Mutations in a nanobody directed at a bacterial cupin domain-containing protein

The target is a bacterial cupin domain-containing protein: MDHKNIFANIPKQISSEVLEDLIKTEHFRVERIVSHGHSSAQDYWYDQEQDEWVIILKGSAGLLFEGNDTAVIMNPGDYVNIPAHQKHRVEWTAPHAETVWLAIHY

The starting binder is a nanobody, numbered sequentially along its chain: ELQLVESGGGLVQAGGSLTVSCAASGFLLSKYIMHWSRQAPGKERELVATIVTQGITFYADTVKGRFTISRDNAKNTLYLQMNSLKPEDTAMYYCARKEYYDPLSLYWGQGTQVTVSG

The predicted pose of the binder on its target:
């Protein structure tokens, strides 16, 4: 049984977020997301069919939820469970290093 | 009319301090992610400091502990306080606004030159 490292094989320069499914089944999906200063387009809100549990493993980000005045600041080890259809957007990701997210969609 | 105008550059001795500023017009600084970047001769532009919409700041490792980004929302002006300056800090310093229509696109000012002697 081989082991893998979630921090391996991260491109040095990325023009857009890099998304990689680590596990995908009928019932859930585990995804690695890599950001480097990326943020949501103006007035864009995610509105997803599945629940999403997401943690930051490296870097930092600001997540803004509809109805809130300020973004939730997320640092390594911080996680949030985003219910299905809870509108949210990425206000910012750390611009000076990569941010690595692990998301579980269920 | 969107404009970013940097000022306050100059010649400074190694170990000294200098503050550069960026006056913004046509938009409110507090509504955007703002950066200071620099470009030394023959080098690519480097992001050195960032302030996000809610006021949290980030720094490149090369300037961390020596540089401070701040903003004055009443004057709509961005600042970079540079302390313990080194000859390696010699560069043209630009303020930049992150464009939210293109997640990696930046709107740049004209720059102000900082030269560190000694």
């Amino acid at each position: 049984m081989d082991h893998k490292n979630i921090f391996a094989n991260i491109p040095k320069q990325i023009s857009s977020e890099v998304l990689e499914d680590l596990i995908k089944t009928e019932h859930f999906r585990v995804e690695r997301i890599v950001s480097h200063g990326h943020s949501s387009a103006q007035d864009y809100w995610y509105d997803q069919e599945q629940d999403e549990w997401v943690i930051i493993l490296k870097g930092s980000a600001g997540l803004l939820f509809e109805g809130n005045d300020t973004a939730v600041i997320m640092n390594p080890g911080d996680y949030v469970n985003i219910p299905a259809h809870q509108k949210h957007r990425v206000e910012w990701t750390a611009p000076h290093a990569e941010t690595v997210w692990l998301a579980i969609h269920y | 009319e969107l404009q970013l105008v940097e000022s306050g550059g100059g010649l400074v001795q190694a170990g000294g301090s200098l503050t550069v500023s960026c006056a913004a017009s046509g938009f409110l600084l507090s509504k955007y992610i703002m950066h200071w970047s620099r470009q030394a001769p023959g080098k690519e532009r480097e992001l050195v400091a960032t302030i996000v919409t809610q006021g949290i700041t980030f720094y490149a490792d090369t300037v961390k502990g020596r540089f401070t980004i701040s903003r004055d929302n009443a004057k709509n002006t961005l600042y970079l306080q540079m302390n313990s300056l080194k000859p390696e800090d010699t560069a043209m310093y630009y303020c930049a606004r992150k464009e939210y229509y293109d997640p990696l696109s930046l709107y740049w000012g004209q720059g102000t030159q900082v030269t560190v002697s000694g």

All structures and binding effects described here are computed, and none is measured.

The first design puts valine in place of binder Ile56, isoleucine in place of Tyr100 and lysine in place of Leu104. Ile56, in CDR2, rests against target Ile73, while the two CDR3 residues meet target Gln42 and Ser15, respectively. The combination is predicted to be neutral for binding, and the starting sequence remains the current lead. Val56 and Ile100 keep their partners, new hydrogen bonds reach the backbone of target Gln42 and Gly37, and Lys104 only grazes Ser15. These gains and losses may cancel.

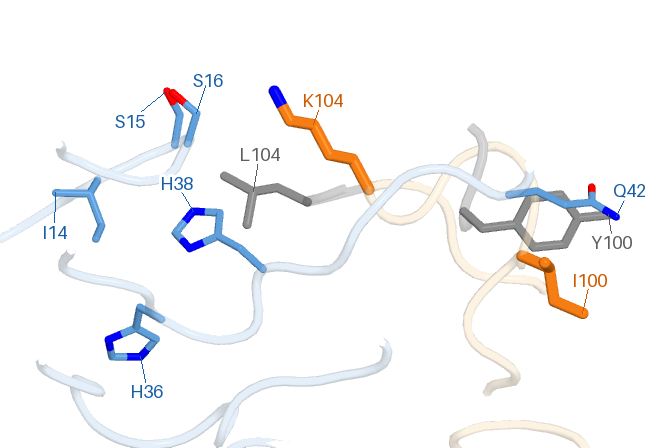
Isoleucine in place of Tyr100 and lysine in place of Leu104 near target Gln42 and Ser15, with old side chains gray, new ones orange and target residues blue. Here and below, any dashes link polar atoms that lie close in one sampled model; only those that persist from model to model count as bonds in the text.

The next design has glutamate in place of Gln54, a CDR2 residue that touches target Ile73 and hydrogen-bonds to Trp92 and the Ala71 backbone. Set against the current lead, this variant is a weaker predicted binder. It has no reliable modeled placement, but glutamate lacks the amide's hydrogen-bond donor and adds a charge, either of which could be costly.

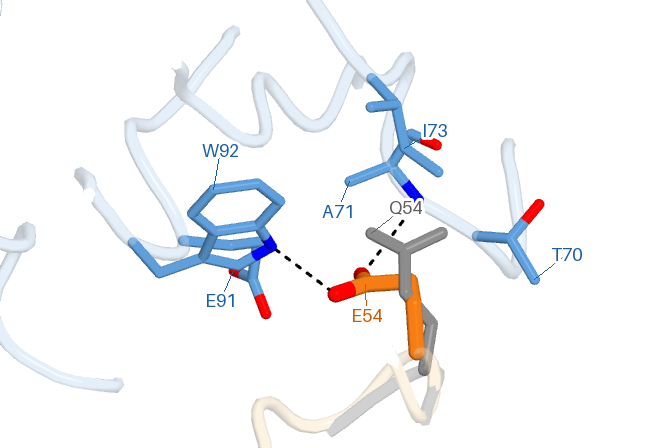
Glutamate in place of Gln54, with target Ala71, Ile73 and Trp92.

Valine in place of Phe58 changes a CDR2 residue that lies against target Trp92 and Pro95. The mutation is likely a major setback. No dependable complex emerges, plausibly because valine cannot cover the two target rings as phenylalanine does.

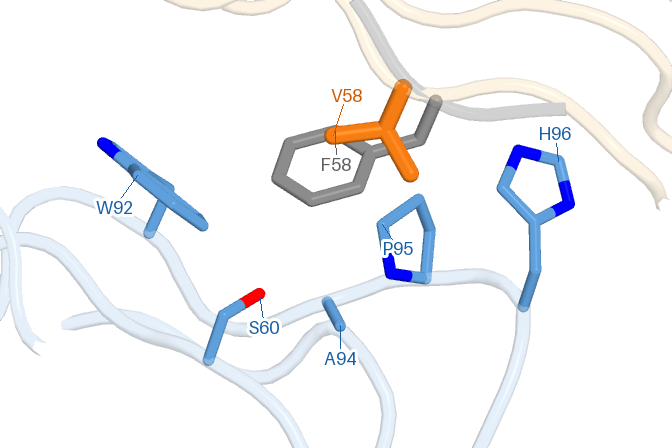
Valine in place of Phe58, with target Trp92 and Pro95.

Another design combines tyrosine in place of His35, glutamine in place of Phe58 and histidine in place of Lys98. His35 in CDR1 grazes target Pro95, which Phe58 also contacts, and Lys98 in CDR3 hydrogen-bonds to target Ser39. Relative to the current lead, it probably binds far worse. Its binding mode is uncertain. Losing Phe58 could suffice, although the other mutations may contribute.

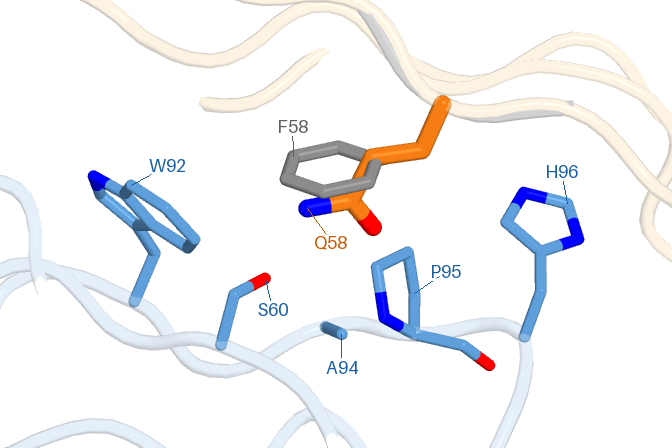
Glutamine in place of Phe58, overlaid on the earlier pose beside target Trp92 and Pro95.

Valine in place of Ile33, in CDR1, comes with phenylalanine in place of Lys98 and valine in place of Tyr100. The original residues contact target Trp92, Ser39 and Gln42, respectively. As modeled, the set appears to leave binding about unchanged and is not kept. The binder shifts: Val33 retains Trp92, Phe98 has no stable partner, and Val100 meets target Gly37 and His38. Elsewhere, new contacts with target Glu91 and His38 may offset losses at His96 and Ser15.

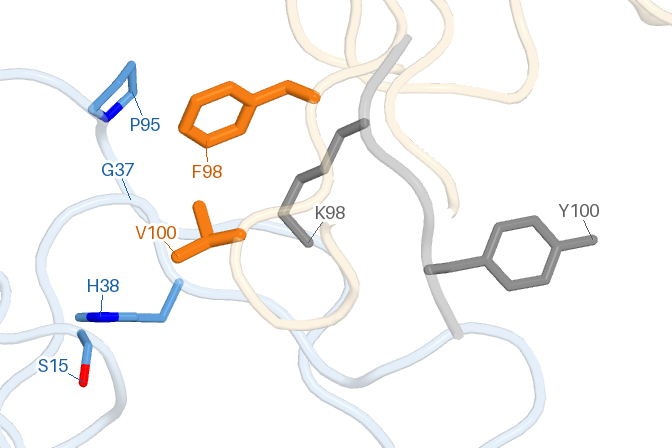
Valine in place of Tyr100 and phenylalanine in place of Lys98 near target Gly37 and His38, with the old binder overlaid on the new pose.

Next come asparagine in place of Phe58, tryptophan in place of Tyr59 and phenylalanine in place of Tyr101. Phe58 covers target Trp92 and Pro95, whereas the tyrosines only brush target His96 and Gln42. After these mutations, predicted affinity is much lower. The binder cannot be placed reliably, and the missing Phe58 ring is again a plausible cause.

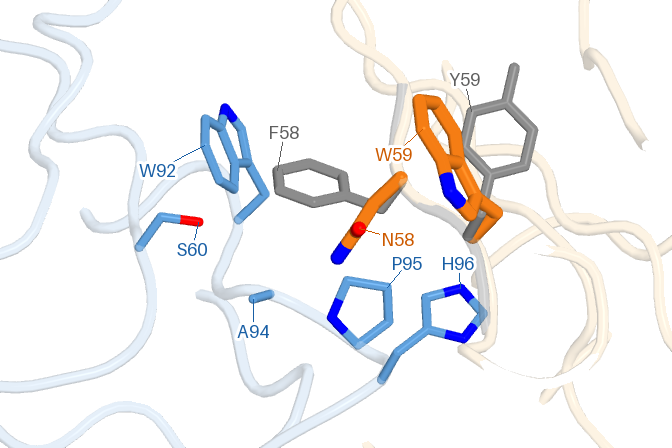
Asparagine in place of Phe58 and tryptophan in place of Tyr59, overlaid on the earlier pose near target Trp92, Pro95 and His96.

Arginine in place of Tyr59 is paired with threonine in place of Pro103. The tyrosine lightly touches target His96, and the CDR3 proline skims target Gly37 and Ser39. The pair is computed to be neutral for binding and is not retained. Arg59 stays marginal and Thr103 makes no lasting contact, suggesting that neither position contributes much in this arrangement.

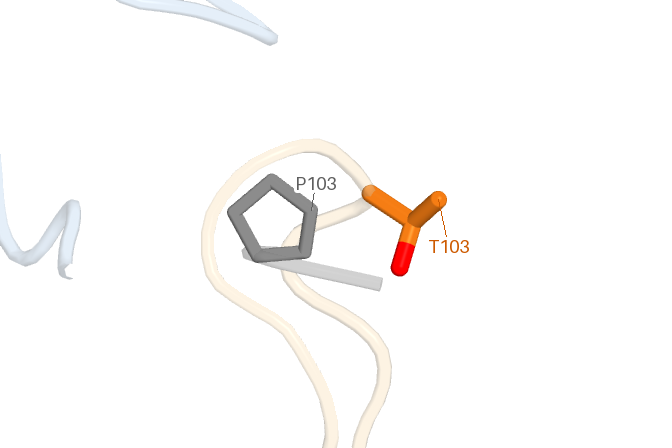
Threonine in place of Pro103, with the old binder overlaid on the new pose.

Aspartate in place of Ser105 alters a CDR3 residue with no persistent target contact. The variant is a stronger predicted binder and becomes the current lead. Asp105 has no steady partner either, but binder Tyr101 now meets target Ser16 and His38 and hydrogen-bonds to the Glu17 backbone, while binder Leu104 leaves Ser15. The benefit seems indirect, perhaps through a change in loop conformation.

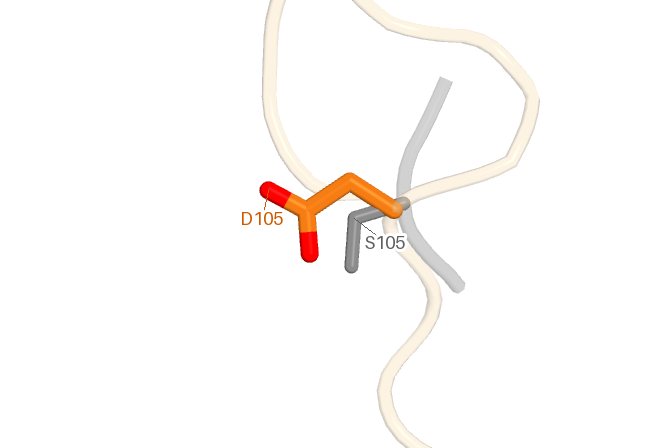
Aspartate in place of binder Ser105, with no target residue near enough to draw.

On this background, a design puts valine in place of Phe58, threonine in place of Tyr59 and histidine in place of Pro103. Phe58 here contacts target Trp92 and Ala94 through His96, Tyr59 grazes His96, and Pro103 lies along target His36 through His38. Compared with the current lead, the design probably binds far worse. No trustworthy pose results, as with Val58 alone, so the other mutations cannot be judged.

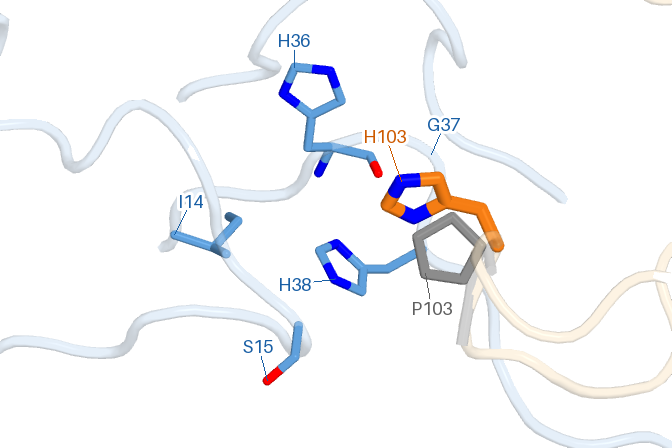
Histidine in place of Pro103, with target His36, Gly37 and His38.

Tyrosine in place of Val52 changes another CDR2 contact with target Trp92. In the model, it appears to impair binding severely. The bound arrangement is unresolved, but a phenol ring may be too large for the space valine occupies.

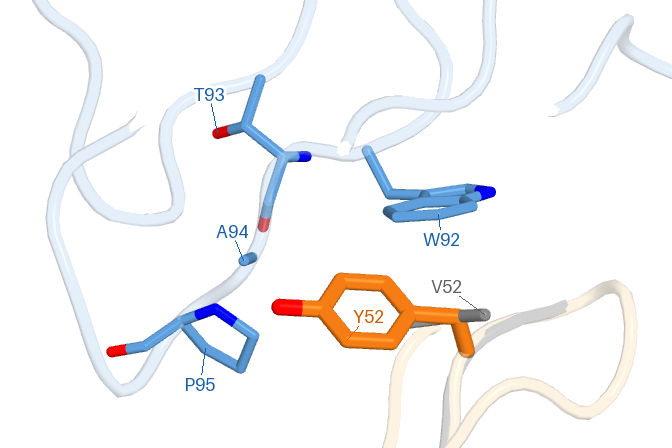
Tyrosine in place of Val52, overlaid on the earlier pose beside target Trp92 and Pro95.

Glutamine in place of Thr53 accompanies glycine in place of Tyr100. Thr53 in CDR2 just reaches target Glu91 and Trp92, and Tyr100 leans on target Gln42. With both mutations, computed affinity is much higher, and this design becomes the current lead. Gln53 hydrogen-bonds to the Glu91 backbone, Gly100 brushes target Ser39, and binder Tyr101 gains a hydrogen bond to target Glu17. Glutamine's reach and glycine's backbone freedom could both help, but their effects are not separated.

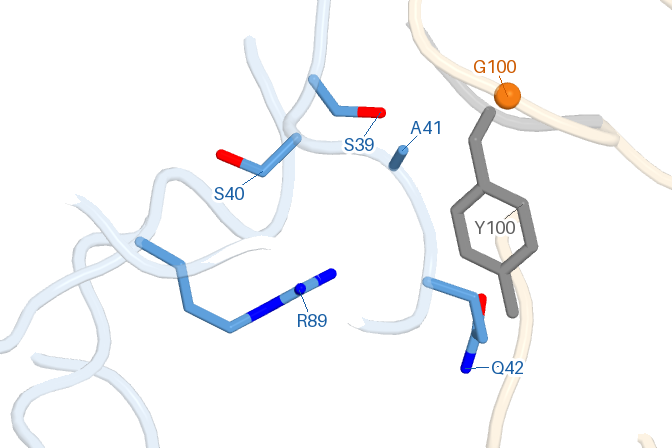
Glycine in place of Tyr100, with target Ser39 and Gln42.

Tryptophan in place of Ile33 enlarges the CDR1 side chain resting on target Trp92. This is likely a setback. Trp33 touches target Gly37, Ser39, Trp92 and Pro95 and hydrogen-bonds to the Glu91 backbone, but binder Gln53 loses its own bond there. The broader contact apparently fails to repay the disturbance.

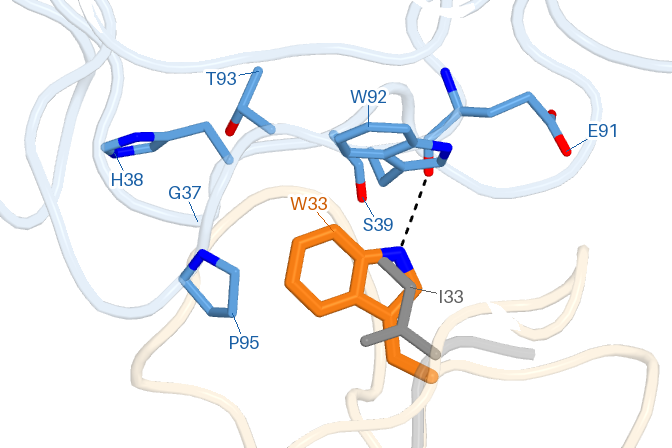
Tryptophan in place of Ile33, with target Gly37, Ser39, Glu91 and Trp92.

A CDR3 design has histidine in place of Tyr101, tyrosine in place of Asp102 and serine in place of Pro103. Tyr101 contacts target Ser16 and His38 and hydrogen-bonds to Glu17 and Ser39, Asp102 grazes target Ser15, and Pro103 covers target Gly37 and His38. The predicted result is a large loss for binding. Tyr102 meets target Ser15 and Ser16, and Ser103 bonds to the target His36 backbone but leaves His38. His101 holds Ser39 yet loses the Glu17 hydrogen bonds. Its shorter reach and the loss of proline's rigidity may outweigh the additions.

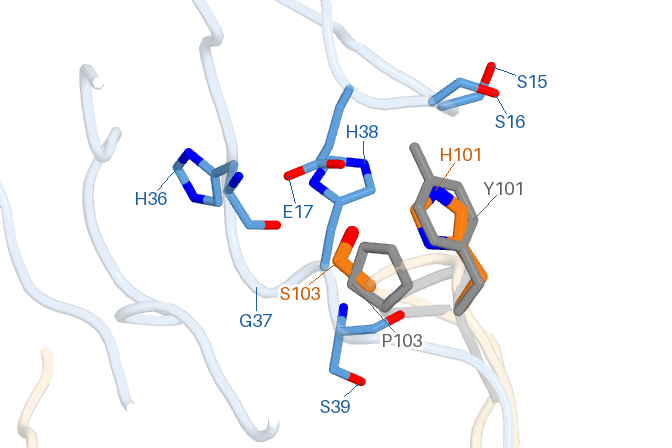
Histidine in place of Tyr101 and serine in place of Pro103, with target Glu17 and His36 through Ser39.

Asparagine in place of Phe58 is then tested alone, at a position contacting target Trp92, Ala94 and Pro95. Set against the current lead, the variant is a far weaker predicted binder. Asn58 retains only Pro95, and binder Tyr101 loses its backbone bond to target Ser39. A small polar amide seems a poor match for this nonpolar patch.

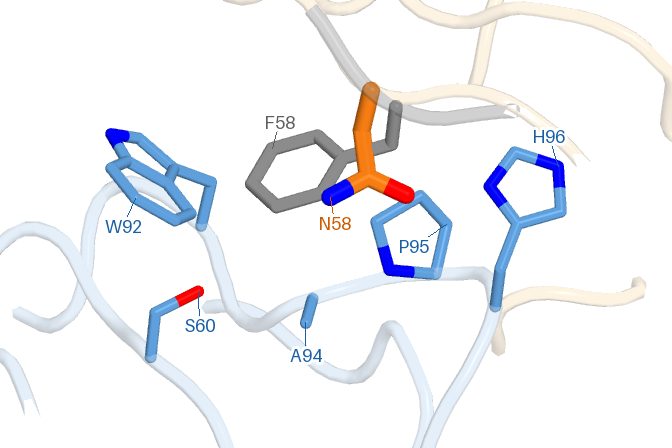
Asparagine in place of Phe58, with target Trp92, Ala94 and Pro95.

The following design puts alanine in place of Leu28, valine in place of Ile56 and phenylalanine in place of Tyr59. Leu28 in CDR1 has no stable target contact, Ile56 meets target Ile73 and Trp92, and Tyr59 skims target His96. The set is likely an improvement and becomes the current lead. The contacts are essentially unchanged and do not explain the gain.

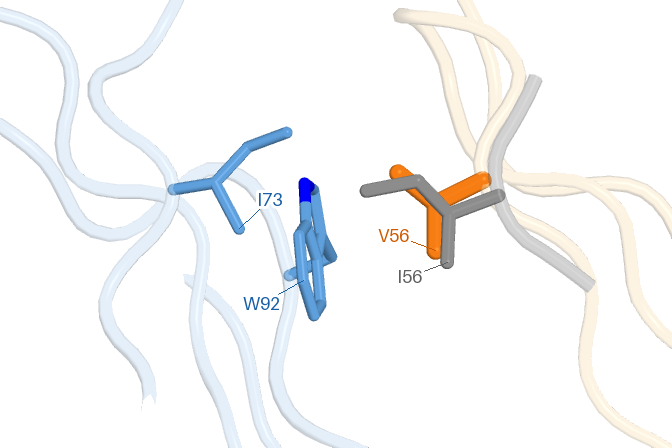
Valine in place of Ile56, with target Ile73 and Trp92.

Glycine in place of Pro103 changes the CDR3 residue lying against target Gly37 and His38. Relative to the current lead, this design probably binds far worse. Gly103 hardly reaches either residue. Contacts also rearrange around target Pro95 and His96, and binder Gln53 loses its bond to target Glu91. Proline may supply both a packing surface and a restraint on the loop, a role it apparently lacked before Asp105, when threonine was tolerated.

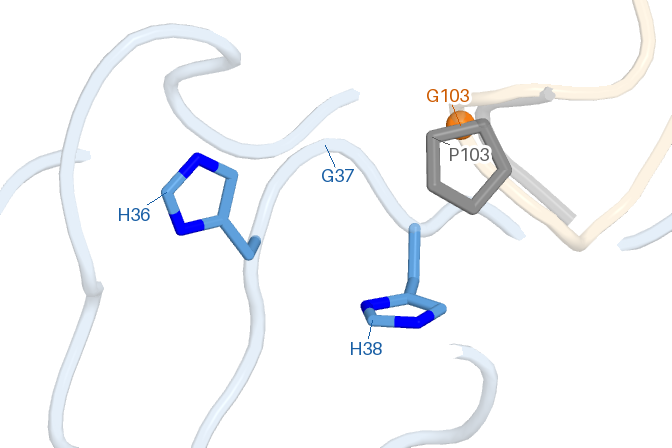
Glycine in place of Pro103, with target His36, Gly37 and His38.

Histidine in place of Tyr32 is combined with threonine in place of Phe58. The CDR1 tyrosine brushes target Gln42, and Phe58 covers target Trp92, Ala94 and Pro95. As modeled, the pair appears to impair binding greatly. His32 has no lasting contact, and Thr58 trades the ring's packing for a hydrogen bond to target His96. Given the other Phe58 variants, that exchange is the likelier cause.

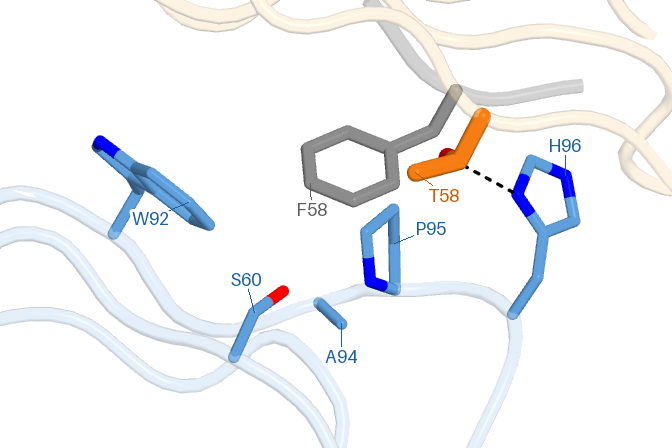
Threonine in place of Phe58, with target Trp92, Pro95 and His96.

Arginine in place of Gln53 comes with asparagine in place of Tyr101. Gln53 bonds to the target Glu91 backbone, and Tyr101 bridges target Ser16, Glu17, His38 and Ser39. After these mutations, expected affinity is lower. Arg53 forms a salt bridge with Glu91 but approaches the like charge of target Arg89. Asn101 keeps His38 and Ser39 while losing Ser16 and Glu17, and binder Gln54 loses its packing against target Ile73 and Trp92. Repulsion, lost contacts or both could be responsible.

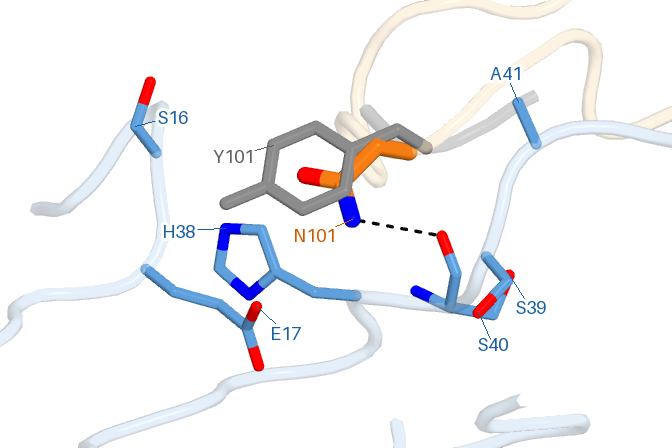
Asparagine in place of Tyr101, with target Ser16, Glu17, His38 and Ser39.

The best design carries Ala28, Gln53, Val56, Phe59, Gly100 and Asp105. Its interface is modeled with confidence, and it is predicted to bind far better than the start: ELQLVESGGGLVQAGGSLTVSCAASGFALSKYIMHWSRQAPGKERELVATIVQQGVTFFADTVKGRFTISRDNAKNTLYLQMNSLKPEDTAMYYCARKEGYDPLDLYWGQGTQVTVSG

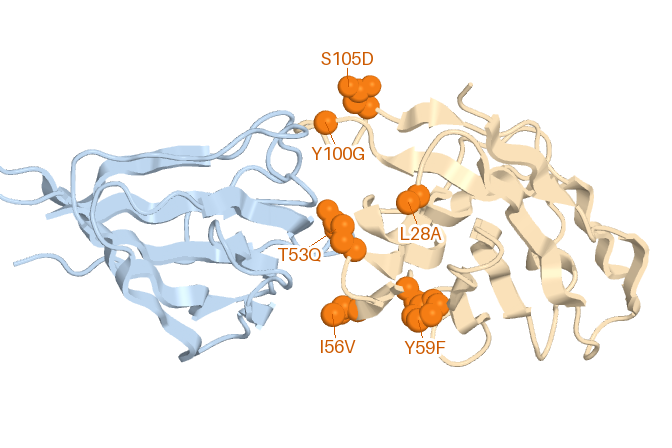
The final complex, with the target pale blue, the binder pale orange and side chains that differ from the start as orange spheres.

The predictions favor a binder that surrounds target Trp92 and nearby Ile73, Ala94 and Pro95 with well-fitted nonpolar side chains. Binder Phe58 is the clearest preference, since every design with a smaller or polar replacement fares far worse. Compact aliphatic residues suit binder positions 33, 52 and 56, and the bulky aromatics tried at 33 and 52 are disfavored. Binder Leu47 and Thr50 extend this surface over target His96 and Pro95. At its edge, neutral glutamines at 53 and 54 hydrogen-bond to the target backbone. Glutamate at 54 is best avoided, and arginine at 53 is suspect, though not tested alone.

In CDR3, the predictions favor tyrosine at 101, spanning the target loops that carry Glu17 and His38, and proline at 103 against target Gly37 and His38. Asp105 appears to support this arrangement indirectly, and Gly100 may do so too. Binder Lys98 adds a hydrogen bond to target Ser39, although one design loses it without net cost. Once the loop is arranged this way, designs that shorten residue 101 or replace Pro103 are predicted to bind worse, even when they gain contacts elsewhere.